# Side-chain replacements in a minibinder against Defective in cullin neddylation protein

A helical phenylalanine, surrounded by tyrosines, leucines and a few polar side chains, marked the centre of the binding site on the target, Defective in cullin neddylation protein from the BOP clade of grasses. A 63-residue minibinder was modelled against this surface. All structures and binding outcomes described here were computed, and none was measured in an experiment.

Target sequence: FTNQVTRSSNFQDFYPYAFRYCLTEDKKKCIEIPVACELLNLVLSLQFRPQVEKLINYLKHQNEYKVINMDQWMGFLRFCNEINFPSLDNYDADQAWPLILDNFVEWLRASEN

Starting binder sequence: SSERRKALMSIIMGFFREKFEELEREAEEEEDGEDSEEYYERLRKEILEDAEEFVKELLSALN

The predicted pose of the binder on its target:
Amino acid sequence: FTNQVTRSSNFQDFYPYAFRYCLTEDKKKCIEIPVACELLNLVLSLQFRPQVEKLINYLKHQNEYKVINMDQWMGFLRFCNEINFPSLDNYDADQAWPLILDNFVEWLRASEN
Amino acid sequence: SSERRKALMSIIMGFFREKFEELEREAEEEEDGEDSEEYYERLRKEILEDAEEFVKELLSALN
């Protein structure tokens, strides 16, 4: 028997749950970009507003990605937690980021000019 | 806004509803007993307290 069922960090469990909440069918594994943007604004911008504002702008501006999968969704949280913002000075493309995050960072660096 | 707050609350309610459903499945798998019932009642109260605190934290972040 365990001493605690609800002991886990609520946000660490809540964040992936929010993605699953938006999956409308049993077989669906991805959410559309507009849904992803709305969900980011609801759940991630509470703690990481500057990062999320730029990410939403990027997602709406780009045309390569039409949907977001769970790996990419978790990548957004990892980015917010680990990467110095706005400097980006510790982002390393060799650290196994989802490609969408590499592209986002390139976009951010290009827009500083 | 009121709609964003409602949408967020809907997701939070679903999150904790899932936690309650998992706890109830665990309770149904256990043999009946007074100590078991007290244990699961305590865990239900802890989930409710966690939900209250989590809502409070998220709402304060909106300010």

The central phenylalanine, target Phe14, was contacted by Leu8, Ile11, Ile12 and Phe15 from the binder's first helix and by Phe54 from its second. The first helix also lay against target Tyr17, Tyr21 and Leu42, while the end of the second reached target Leu46. Each variant was compared with its parent, the best design at that point.

## D50F

The D50F variant ranked worse than the starting design. Binder Asp50, in the second helix, had only grazed target Asn10, whereas the phenylalanine rested against Asn10 and Phe11. The binder shifted, and its Lys19 gained a salt bridge to target Asp13. However, binder Arg4 lost its hydrogen bond to the backbone of target Asn41, and binder Phe54 lost contact with target Asn10. Accommodating the new ring may have cost more than it contributed, and Asp50 was kept.

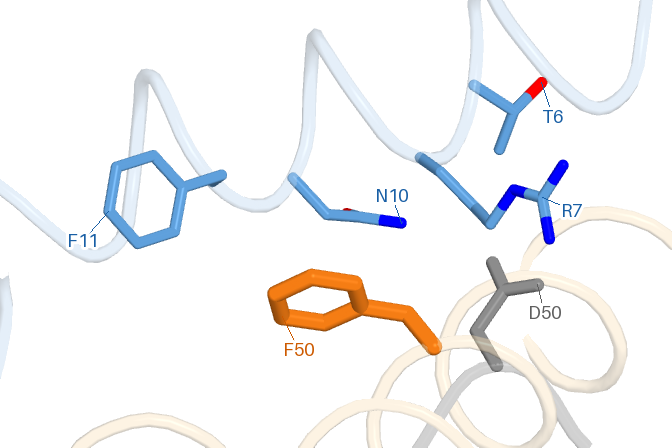
D50F, with the old side chain in gray, the new one in orange, and target Thr6, Arg7, Asn10 and Phe11 in blue. The close-ups each come from a single predicted structure, whose polar contacts are dashed; the text follows the consensus of the predictions, so the two can differ.

## R4L + L43F + A61E

Predicted binding was reduced by R4L + L43F + A61E. Leucine at binder position 4 preserved the contact with target Leu42 but could not donate the arginine's hydrogen bond to the Asn41 backbone. Binder position 43 made no lasting target contact with either side chain. Binder Glu61 leaned on target Leu46, which alanine had scarcely reached. The lost hydrogen bond or the placement of a carboxylate beside a hydrophobic residue could explain the decline, but the replacements were not separated, and none was retained.

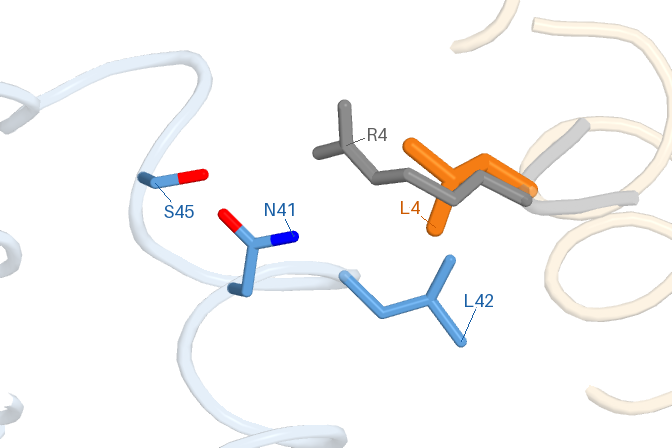
R4L beside target Asn41, Leu42 and Ser45.

## V55A

With V55A, the modelled interaction became stronger. Neither valine nor alanine at this second-helix position made sustained contact with the target, and elsewhere binder Arg4 and Ala7 lost their packing against target Leu42. The contacts therefore did not explain the gain. Alanine is smaller and more favorable to helix formation than valine, so an effect within the binder was plausible. This variant became the parent.

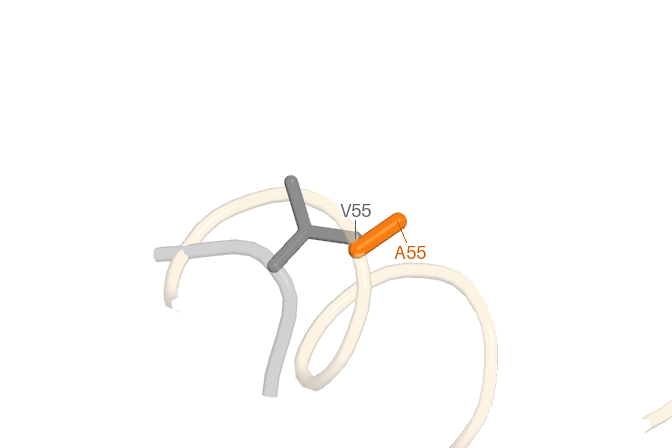
V55A, with no target residue near enough to be drawn.

## F16W + E53D + F54L

The combination F16W + E53D + F54L ranked far below the new parent. Binder position 16 remained at the fringe of target Asn10, while binder Asp53 formed a salt bridge with target Arg7 that the glutamate had not made. Binder Phe54 had touched target Asn10 and Phe14, but leucine kept only Phe14.

Further gains, a salt bridge from binder Lys19 to target Asp13 and packing of binder Asp50 against target Asn10, did not compensate. Loss of the ring at position 54 was a plausible cause, although this variant did not isolate it. The parent was unchanged.

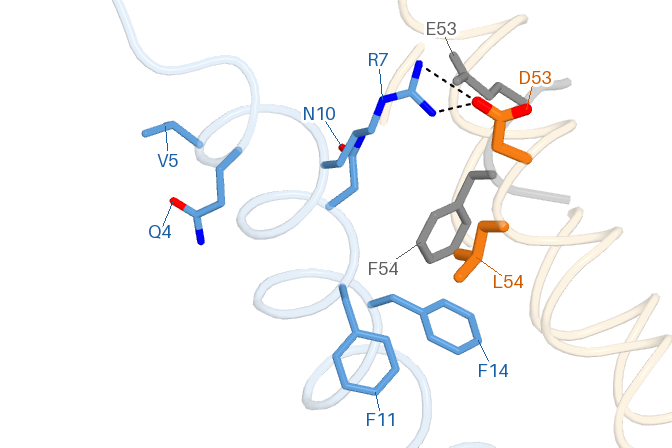
F54L and E53D near target Arg7, Asn10, Phe11 and Phe14.

## L58R

Predicted binding was much weaker after L58R. Binder Leu58, in the second helix, had lain against target Phe14 and Leu46. With arginine there, the binder could not be placed reliably, so no new contacts could be assigned. In this parent, a long, charged side chain apparently could not stand in for the compact hydrophobic one, and the variant was set aside.

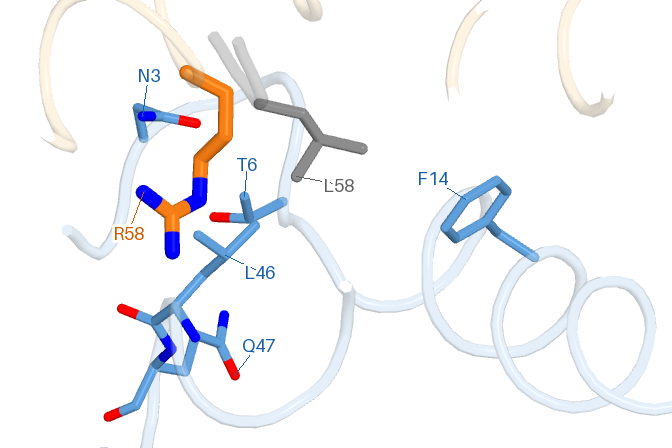
L58R laid onto the parent's pose, near target Phe14, Leu46 and Gln47.

## F15Y

The F15Y replacement lowered the ranking. Binder Phe15 sat against target Asp13, Phe14 and Tyr17, and tyrosine kept these contacts while adding a hydrogen bond to the backbone of target Asn10. Earlier in the same helix, binder Arg4 and Ala7 regained contact with target Leu42, but binder Leu8 lost it. The added bond may not have repaid the cost of removing water from the hydroxyl and disturbing Leu8. Phenylalanine was retained.

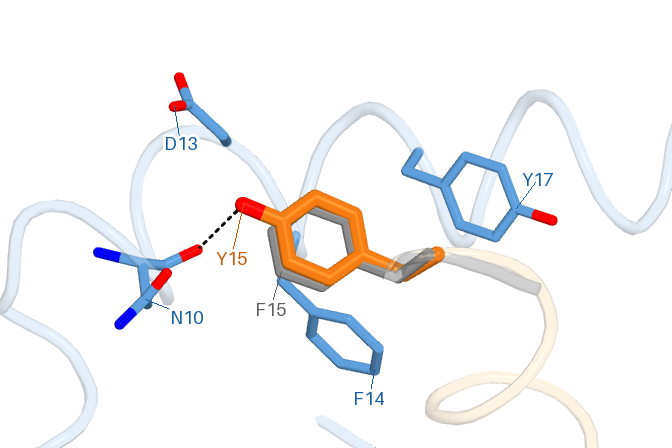
F15Y among target Asn10, Asp13, Phe14 and Tyr17.

## I12A + E53Q + F54Y

The variant carrying I12A + E53Q + F54Y ranked far worse, and its position on the target was uncertain. In the parent, binder Ile12 and Phe54 both met target Phe14, Phe54 also met target Asn10, and binder Glu53 had no steady partner. Shortening Ile12 could have left a gap beside the central ring, and the tyrosine hydroxyl could have suited that environment poorly. These effects could not be distinguished, and the V55A design remained the parent.

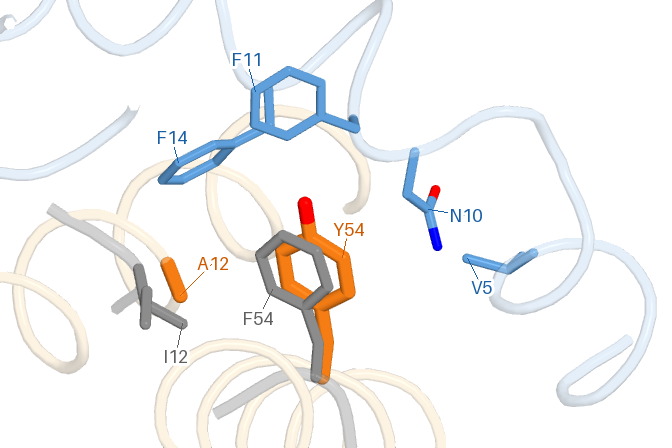
F54Y and I12A with target Val5, Asn10, Phe11 and Phe14.

## R42A + E57I + L58R

Predicted binding improved with R42A + E57I + L58R. Binder position 42 had no steady target contact before or after, and the new Ile57 only brushed target Leu46. Binder Arg58 kept the leucine's contact with target Leu46, exchanged target Phe14 for Phe11, and formed a hydrogen bond to the backbone of target Val43. The pose shifted, and binder Arg4 again lay against target Leu42.

Arginine can rest its aliphatic stem on a hydrophobic surface while its tip reaches a backbone carbonyl. Yet L58R alone had ranked far lower, so one or both of its companions mattered, perhaps by permitting the shifted pose. All three replacements were carried forward with V55A as the new parent.

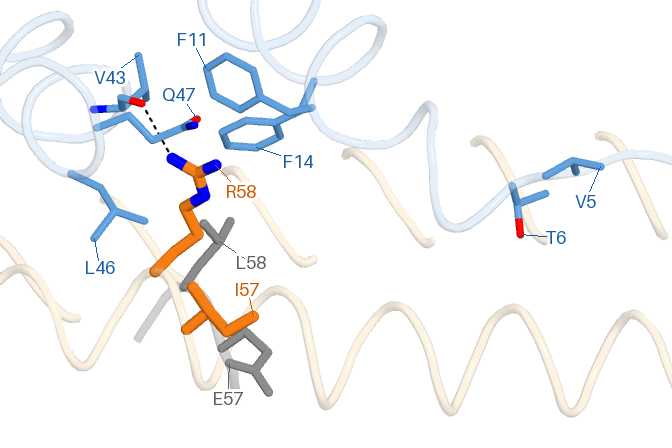
L58R and E57I near target Phe11, Phe14, Val43 and Leu46.

## F54V

F54V greatly weakened the modelled interaction. The ring of binder Phe54 had spanned target Asn10, Phe11 and Phe14, whereas the valine variant had no dependable placement. A short, branched side chain probably could not cover the same aromatic surface, and valine is also less suited to a helix. Because this replacement was made alone, it tied the loss directly to position 54. Phe54 stayed.

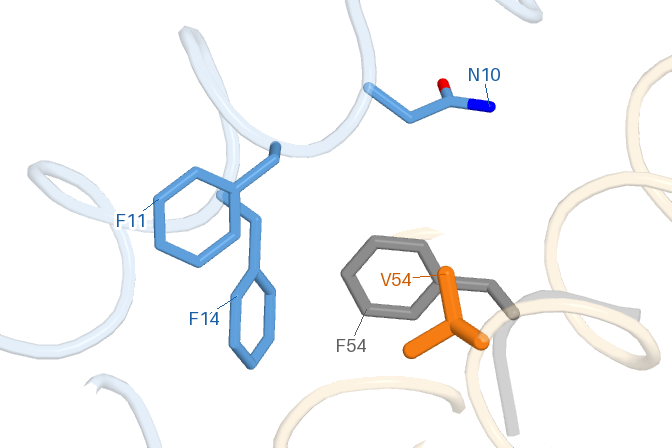
F54V superimposed on the parent's pose, with target Asn10, Phe11 and Phe14.

## R4Q

R4Q left predicted binding essentially unchanged. In this parent, binder Arg4 formed a salt bridge with target Glu38 and lay along target Leu42. Glutamine gave up the charge pair but preserved the Leu42 contact. The salt bridge thus appeared to contribute little, as is common at the solvent-exposed edge of an interface. With no clear gain, the parent kept Arg4.

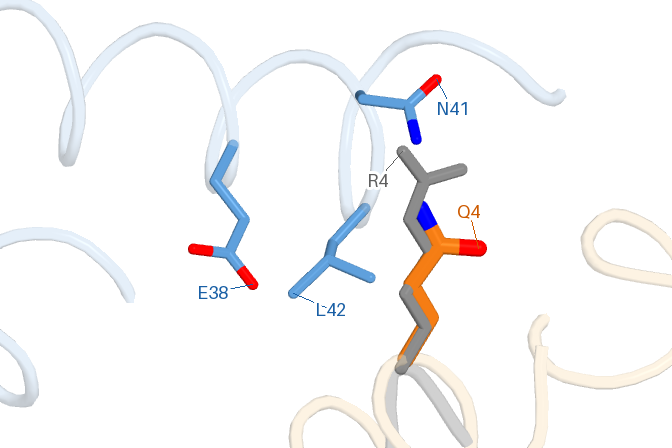
R4Q alongside target Glu38, Asn41 and Leu42.

## L8Q

The L8Q variant ranked much lower than the parent. Binder Leu8, in the first helix, had made a hydrophobic contact with target Leu42, and with glutamine no reliable complex emerged. The two side chains are broadly similar in size, so the likely difficulty was a polar amide on a surface offering it few hydrogen-bonding partners. Leucine was retained.

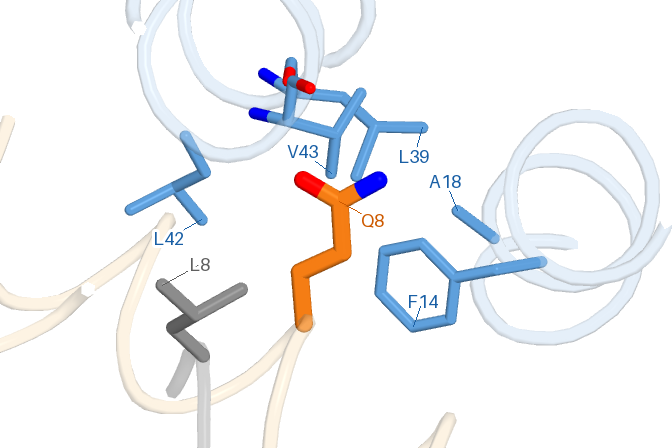
L8Q laid onto the parent's pose, near target Phe14, Ala18, Leu39, Leu42 and Val43.

## A7V

The ranking stayed about the same with A7V. Binder Ala7 made only glancing contact with target Leu42, and valine did no more. The extra hydrophobic bulk seemed to find no additional surface to cover, and the replacement was not carried forward.

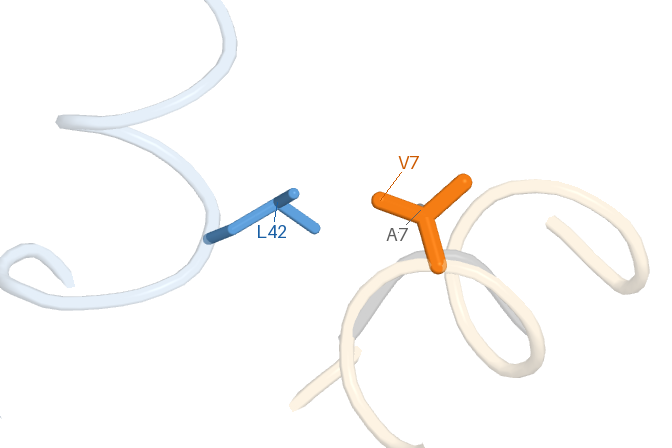
A7V next to target Leu42.

## Y39M

Predicted binding was sharply reduced by Y39M. Binder Tyr39, in the second helix, had only skimmed Phe1 in the target's terminal loop, yet the methionine variant could not be positioned with confidence. So marginal a contact did not explain so large a loss. The tyrosine may have helped to organize the binder itself, and it was kept.

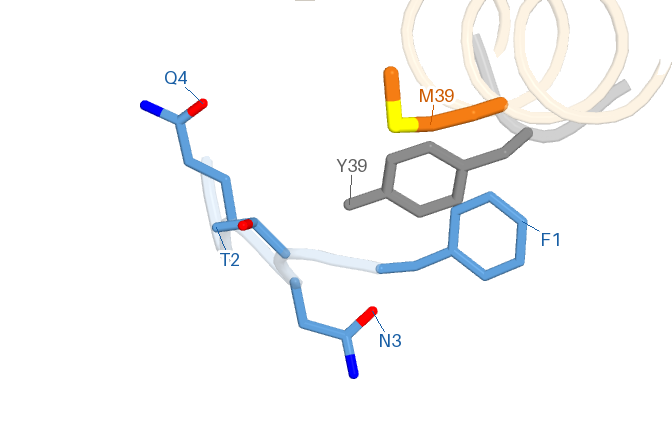
Y39M superimposed on the parent's pose, beside target Phe1, Thr2, Asn3 and Gln4.

## K19N

After K19N, the modelled interaction was far weaker. Binder Lys19, in the first helix, had lightly touched target Asn10 and Asp13, whereas asparagine just reached target Ser8. The binder moved, gaining a hydrogen bond from its Ser10 to target Tyr21 and a contact from its Leu62 to target Leu46. These gains did not account for the outcome, although losing a positive charge near target Asp13 might have contributed. Lys19 remained in the parent.

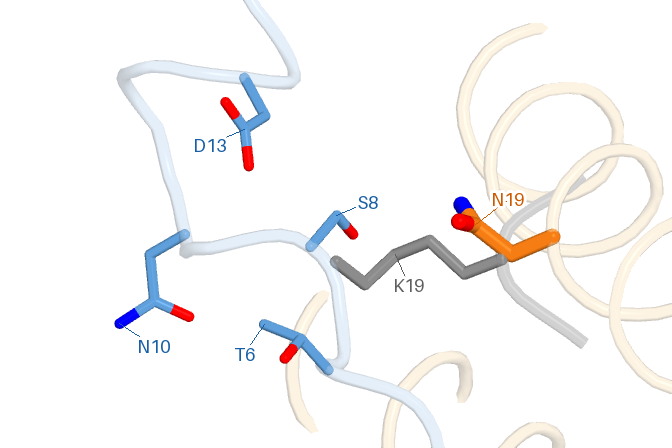
K19N with target Thr6, Ser8, Asn10 and Asp13.

## A7S + I11K + D50L

Together, A7S + I11K + D50L ranked far worse and left the binding pose unresolved. Binder Ala7 had been marginal to target Leu42, as had binder Asp50 to target Arg7 and Asn10. Binder Ile11, by contrast, had nestled among target Phe14, Tyr17, Ala18 and Tyr21. Placing a charged lysine in that hydrophobic hollow was the most plausible cause, though it was not tested alone. The variant was not adopted.

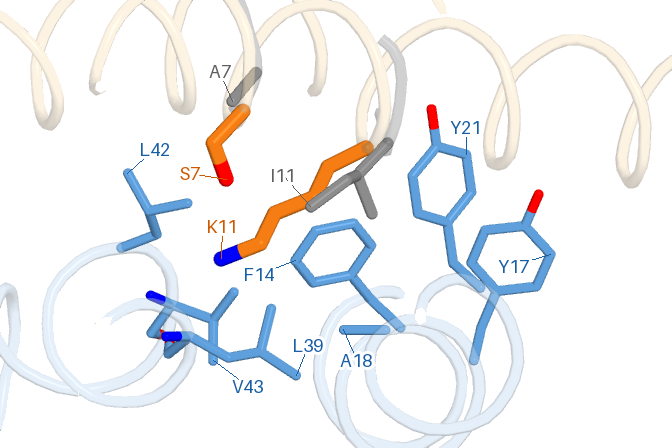
I11K and A7S laid onto the parent's pose, near target Phe14, Tyr17, Ala18, Tyr21 and Leu42.

## F54M

With F54M, predicted binding was much weaker. Methionine preserved the hydrophobic character of binder position 54, but no trustworthy pose was obtained in place of the one that set the ring against target Asn10, Phe11 and Phe14. Taken with the valine variant, this suggested that the patch favored a broad, rigid ring and that hydrophobicity alone was insufficient. The parent was retained.

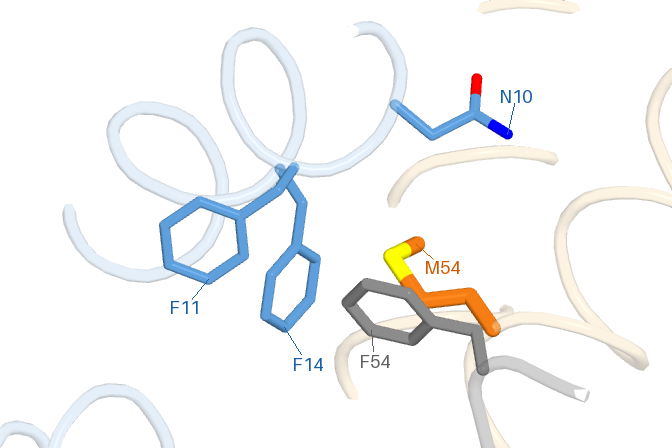
F54M facing target Asn10, Phe11 and Phe14.

## R42A + V55A + E57I + L58R and the preferences of the site

The best design overall carried R42A + V55A + E57I + L58R. It ranked higher than the starting binder, and its interface was predicted with confidence.

Final binder sequence: SSERRKALMSIIMGFFREKFEELEREAEEEEDGEDSEEYYEALRKEILEDAEEFAKIRLSALN

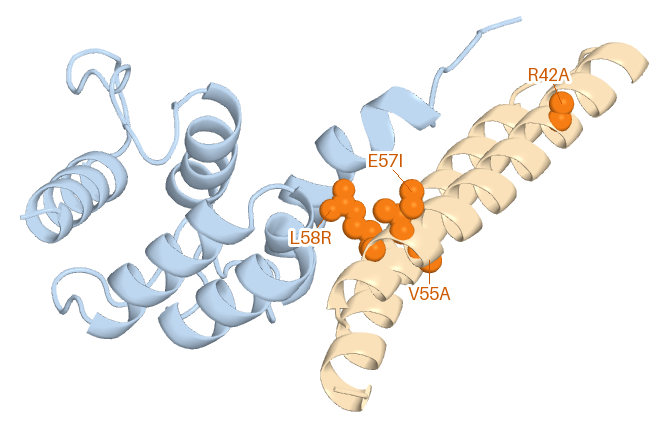
The whole final complex, with the target in pale blue, the binder in pale orange and the side chains that differ from the start as orange spheres.

The predictions favored a binder that covered target Phe14 and its neighbors with closely fitting hydrophobic side chains. On the first helix, this meant aliphatic residues at binder positions 8, 11 and 12, together with Phe15, while the backbone at positions 14 and 15 formed hydrogen bonds with target Tyr17. On the second helix, it meant phenylalanine at position 54, where every variant that changed it ranked far lower. Binder Ala61 and Leu62 extended the covered surface to target Leu46 and Leu42, respectively. Binder Arg58, reaching the backbone of target Val43, was favored alongside Ala42 and Ile57 but strongly disfavored on its own.

Outside this core, the predictions preferred binder Ala55, Tyr39 and Lys19 despite little or no target contact, and tolerated glutamine at position 4 and valine at position 7. They argued against polar groups at binder positions 8 and 15, a bulky ring at position 50 and, less certainly, a charge at position 11 or a shortened side chain at position 12. Overall, they favored preserving the hydrophobic fit over adding hydrogen bonds or salt bridges at its expense.